Designing a minibinder against a nuclear transport factor 2 family protein

The target is a nuclear transport factor 2 family protein from Pseudomonadaceae.

Target sequence: MASDTDGDYNNGSTLLPEQHMDTLLQHQQINDLLIRYGCALDERDWTGLGQVFTEQARVDYGSLGIFEGRDAVVAVAREFIESCGATQHLIGNVRIETDADNPDSARTRCYVQATHASRQPDQSGLMTLWGEYRDQLVRQGDGWAITARSLVIQHIHGDIGVALKGAGH

Starting binder sequence: SPDGKPSPPFLDMVFAMAQEVVAQNNAGLPAEERRAATDKEFSEVREEARAFMEAKGVPKANQAKVLKRLEEIKQEFIAQ

Nothing here is measured; all structures and outcomes are computed predictions.

1. Does K65I enhance predicted binding to the target? Binder K65, in helix 3, has no steady target contact. Prediction: No, it greatly reduces binding. I65 makes no steady contact either, and the interface contacts do not explain the loss. The starting design remains the parent, the best design so far.

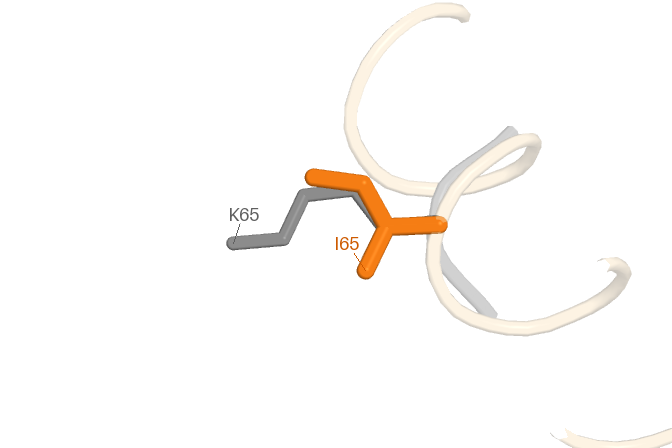
K65I, with the old side chain gray and the new one orange; target residues, blue in close-ups, are too distant to appear here. These views use one predicted model apiece and draw its polar contacts as dashes; some don't hold up in repeat predictions, and the text doesn't count them.

2. Might A18K+F52Y be expected to bind more poorly? Binder A18, in helix 1, touches target I160, and binder F52, in helix 2, rests on target L164 and A167. Prediction: Yes, poorer binding is expected. Both new side chains keep those partners, while binder F10 trades target S83 for L164. The added hydroxyl may suit this nonpolar patch poorly, but neither substitution is tested alone.

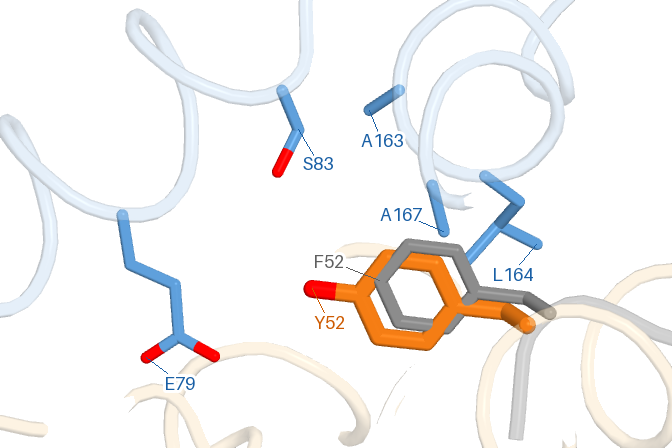
F52Y with target E79, S83, A163, L164 and A167.

3. Is P9A+M13P any cause for concern about binding? In helix 1, binder P9 grazes target F67 and V76, while binder M13 nestles against target Y61, F67, V76 and F80. Prediction: Yes, binding should be far worse. The binder can no longer be placed reliably on the target. Proline at 13 probably disrupts the helix while removing a side chain suited to this aromatic patch, though P9A may contribute.

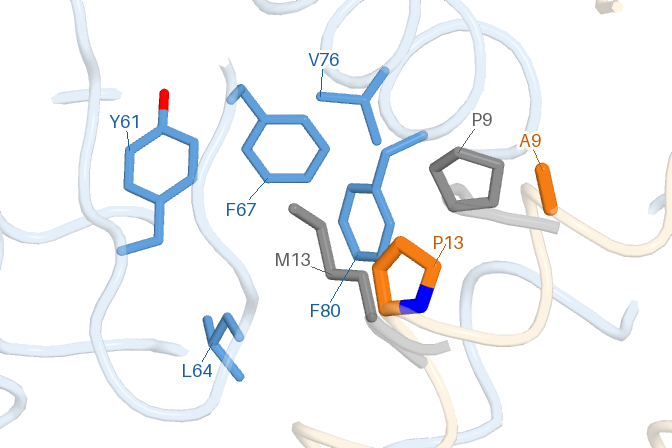
P9A+M13P laid onto the parent's pose, with target Y61, L64, F67, V76 and F80.

4. Is predicted binding lost with E20D+F52W? Binder E20, in helix 1, lies against target I156, and binder F52 against target L164 and A167. Prediction: Yes, binding declines. D20 hydrogen-bonds to target S63 instead, W52 keeps the same partners, and binder S7 loses its hydrogen bonds to target E79. The shorter acid may leave a nonpolar surface uncovered, or the bulkier ring may shift the binder.

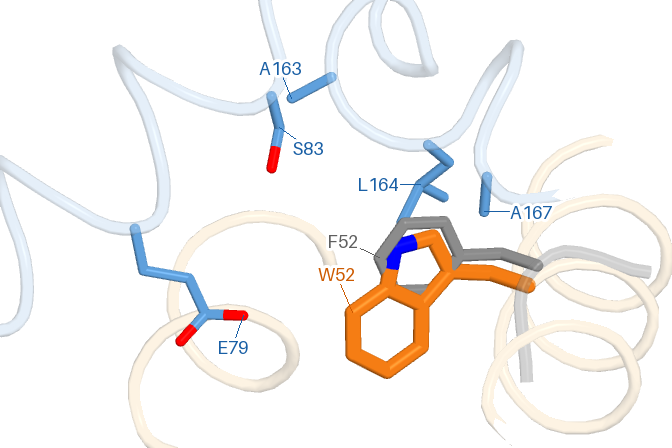
F52W with target E79, S83, A163, L164 and A167.

5. If we make E20V+N25K, do we lose predicted affinity? Binder E20 touches target I156, while binder N25, further along helix 1, has no lasting target contact. Prediction: No, we gain it, and this variant becomes the parent. V20 reaches both I153 and I156 on the target strand, and K25 stays off the interface. Valine plausibly suits two isoleucines better than a charged glutamate does, although N25K may share the credit.

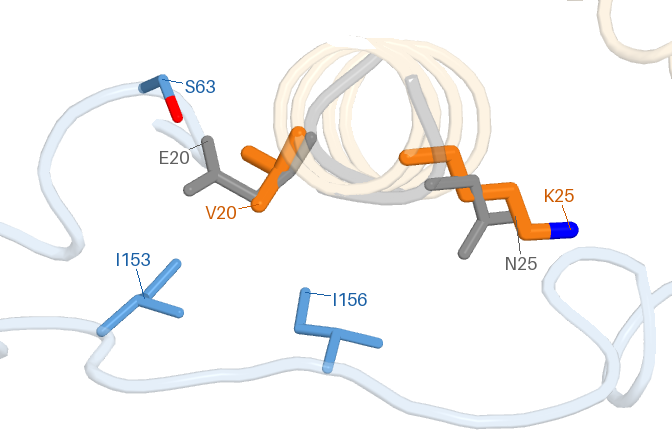
E20V+N25K with target S63, I153 and I156.

6. Does F10S enhance predicted binding? Binder F10, in helix 1, spans target E79, F80, S83, A163 and L164. Prediction: No, it reduces binding. S10 hydrogen-bonds to target E79 and S83, while binder S7 loses its own bonds to E79. The new polar contacts apparently cannot replace a ring that bridges two target helices.

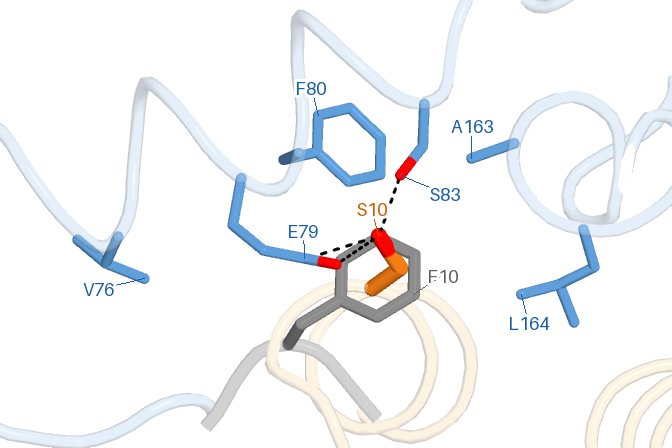
F10S with target E79, F80, S83, A163 and L164.

7. Might S7A+V20A+Q24R be expected to bind more poorly? Binder S7, in the loop before helix 1, hydrogen-bonds to target E79. Binder V20 covers target I153 and I156, and binder Q24 touches target H155 and hydrogen-bonds to the I156 backbone. Prediction: Yes, far poorer binding is expected. A7 lets go of the target, A20 only brushes target I156, and R24 bonds to target H155 instead of the backbone. Losses at both ends of the helix probably add up.

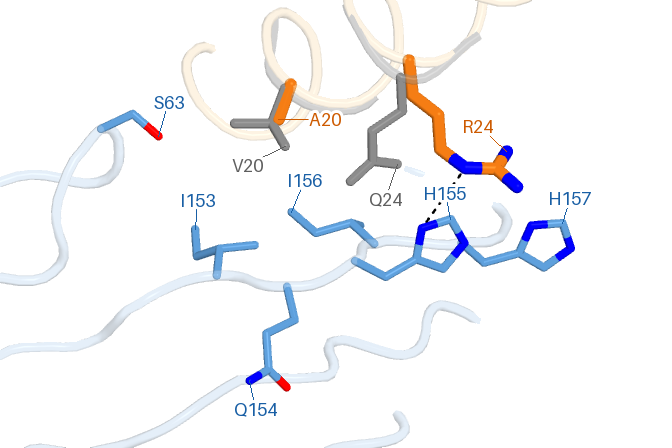
V20A+Q24R with target I153, Q154, H155 and I156.

8. Should we worry about binding with F10S+F52V? Binder F10 contacts target E79, F80, S83, A163 and L164, and binder F52 contacts target L164 and A167. Prediction: Yes, binding worsens sharply. No dependable bound arrangement emerges. The drop exceeds that for F10S alone, suggesting that the large ring at 52 provides support that valine cannot.

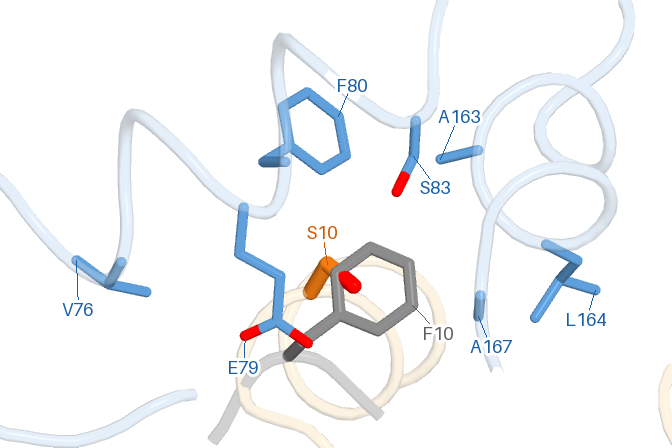
F10S with target E79, F80, S83, A163, L164 and A167.

9. Is predicted binding lost with A55E? Binder A55, in helix 2, sits against target A167. Prediction: No, it improves, and A55E is carried forward. E55 has no steady target partner, but binder P9, F10 and F15 gain contacts with target V76, A167 and L164, respectively. Binder E48 also no longer lies near the like-charged target D159. Although a few other contacts lapse, the benefit may come from a reseated binder with less repulsion.

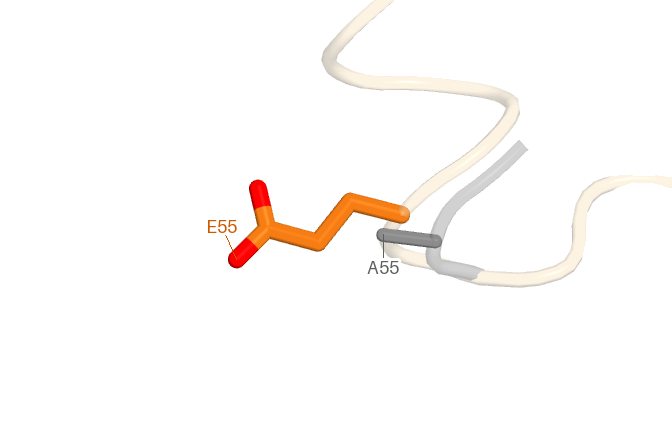
A55E, with the old binder laid onto the new pose and no target residue near enough to draw.

10. If we make D12I+A18K+F42M, do we lose predicted affinity? Binder D12 in helix 1 and F42 in helix 2 have no steady target contacts, and binder A18 now only grazes target I160. Prediction: No, we gain it, and all three substitutions join the parent. K18 lies against target I160, I12 brushes target S63 and L64, and M42 stays off the interface. Binder P6 also gains target A167 and G168. Lysine's long hydrocarbon stem may cover isoleucine better than alanine does, but A18K also appears in the losing variant 2, so its share is uncertain.

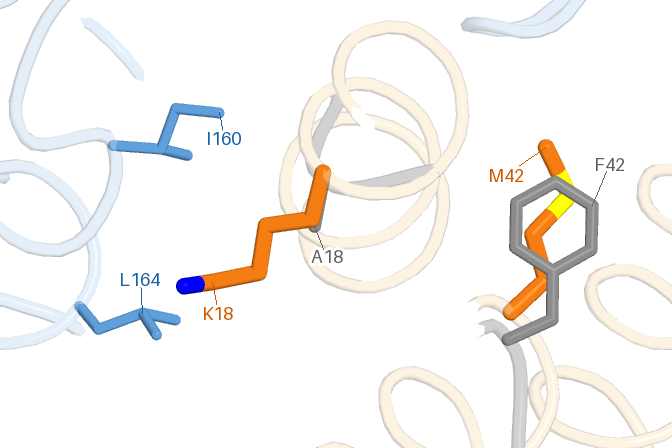
A18K+F42M with target I160 and L164.

11. Does F15H+I73V enhance predicted binding? Binder F15, in helix 1, touches target L164, and binder I73, in helix 3, touches target S63. Prediction: No, binding is essentially unaltered, and the parent stays. H15 and V73 keep the same partners, suggesting that these contacts tolerate somewhat smaller side chains.

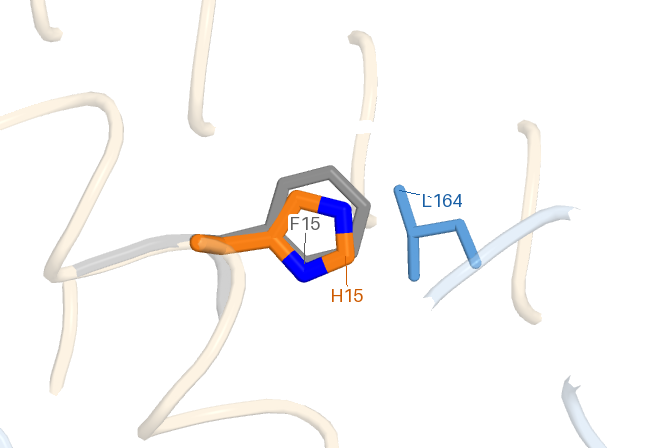
F15H with target L164.

12. Might S7D+F10T+K18M be expected to bind more poorly? Binder S7 hydrogen-bonds to target E79, binder F10 spans target E79, F80, S83, A163 and A167, and binder K18 meets target I160. Prediction: Yes, weaker binding is expected. D7 puts a negative charge beside target E79, T10 retains only that glutamate as a partner, and M18 still meets target I160. Repulsion and the missing ring are both likely causes.

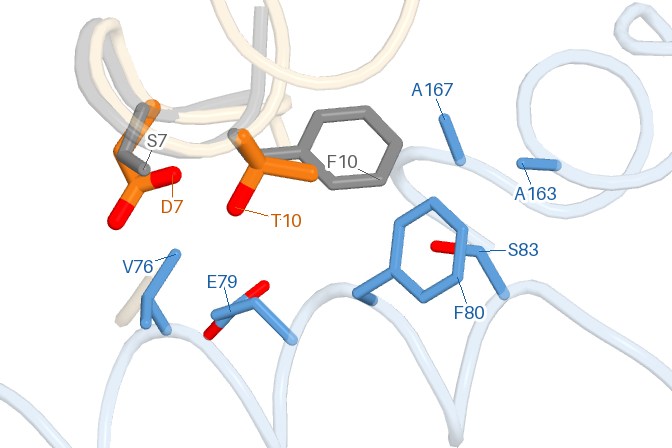
S7D+F10T with target E79, F80, S83, A163 and A167.

13. Is M17N+F52S a concern for binding? Binder M17, in helix 1, sits among target L64, F80, M127, I156 and I160, while binder F52 covers target L164 and A167. Prediction: Yes, binding should worsen. N17 keeps only target I156 and I160, and S52 scarcely reaches target L164. Both smaller, polar side chains probably match these hydrophobic surfaces poorly.

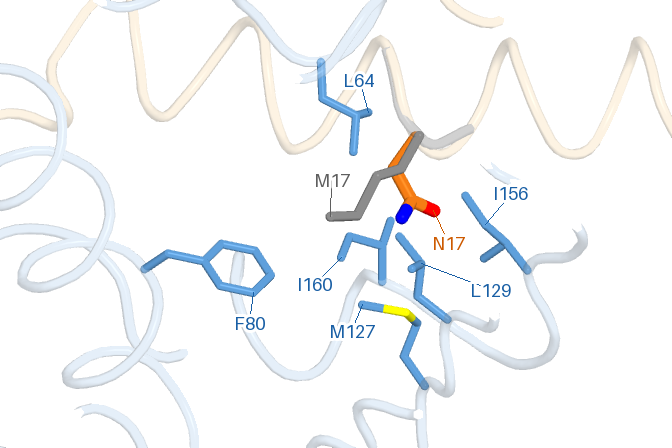
M17N with target L64, F80, M127, L129, I156 and I160.

14. Is predicted binding lost with V20H? Binder V20 rests on target I153 and I156. Prediction: No, it is preserved at about the same level, and the parent keeps valine. H20 touches both isoleucines, so covering the pair may matter more than having a strictly aliphatic side chain.

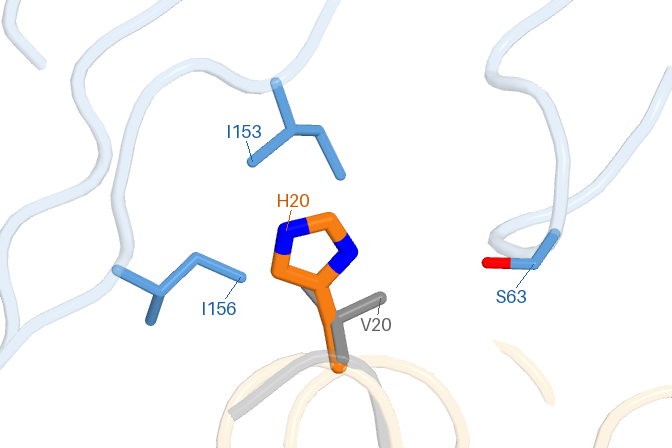
V20H with target S63, I153 and I156.

15. If we make F15Y+K65I, do we lose predicted affinity? Binder F15 contacts target L164, and binder K65 has no steady target partner. Prediction: No, affinity is about the same, and the parent is retained. Y15 keeps target L164, and I65 remains off the interface. Given variant 1, the cost of K65I seems to depend on the surrounding sequence, for reasons the contacts do not reveal.

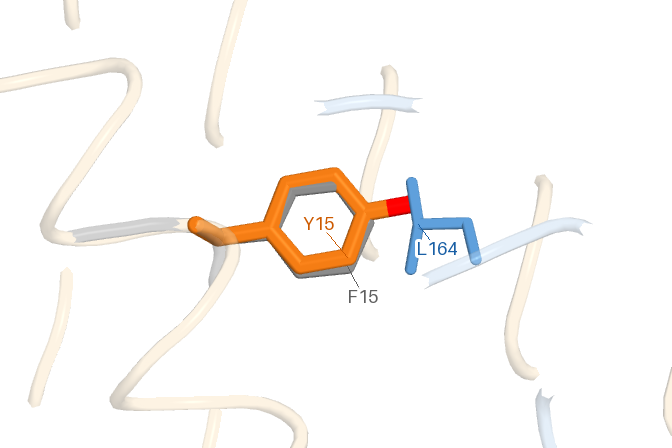
F15Y with target L164.

16. Does P6G+P9V enhance predicted binding? Binder P6, in the opening loop, lies on target A167 and G168, and binder P9 on target F67 and V76. Prediction: No, it reduces binding. G6 leaves its former partners and only skims target E79, while V9 keeps both contacts. Replacing two rigid prolines may loosen this end of the binder, adding to the lost loop contact.

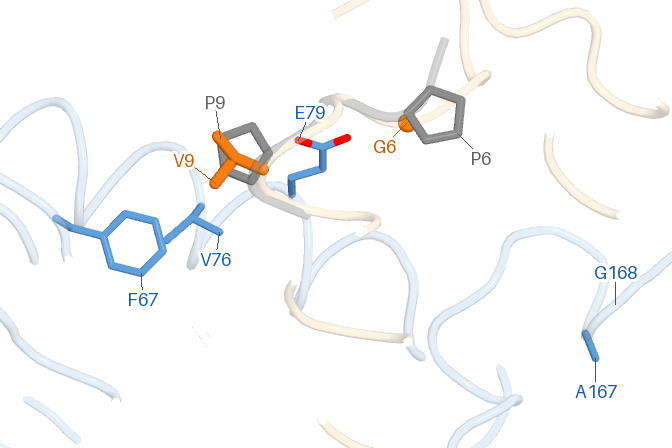
P6G+P9V with target F67, V76, E79, A167 and G168.

The best design is variant 10, which carries D12I+A18K+E20V+N25K+F42M+A55E and is predicted to bind far better than the starting design.

Final binder sequence: SPDGKPSPPFLIMVFAMKQVVVAQKNAGLPAEERRAATDKEMSEVREEARAFMEEKGVPKANQAKVLKRLEEIKQEFIAQ

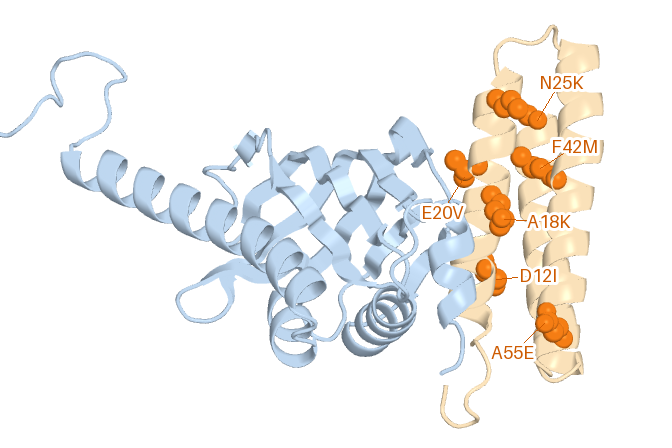
The final complex, with the target pale blue, the binder pale orange and side chains that differ from the start as orange spheres.

The predictions favor a binder whose first helix presents a largely hydrophobic face. Its core appears to be an aromatic ring at binder position 10, bridging target F80 and A163, and long nonpolar side chains at 13 and 17, reaching target Y61, F67, L64 and F80 between them. Position 20 does best with a side chain that covers target I153 and I156, as valine and histidine do. In helix 2, phenylalanine is favored at 52, against target L164 and A167, though it is never replaced alone.

Around that core, the favored binder keeps P6 and P9, hydrogen bonds from S7 to target E79 and from Q24 to target H155, and glutamate at 55, which seems to act indirectly. Position 15 tolerates other rings. The predictions argue against small polar residues at 10 and, on the evidence of combined substitutions, against small side chains at 17, 20 or 52, proline at 13, and a negative charge beside target E79.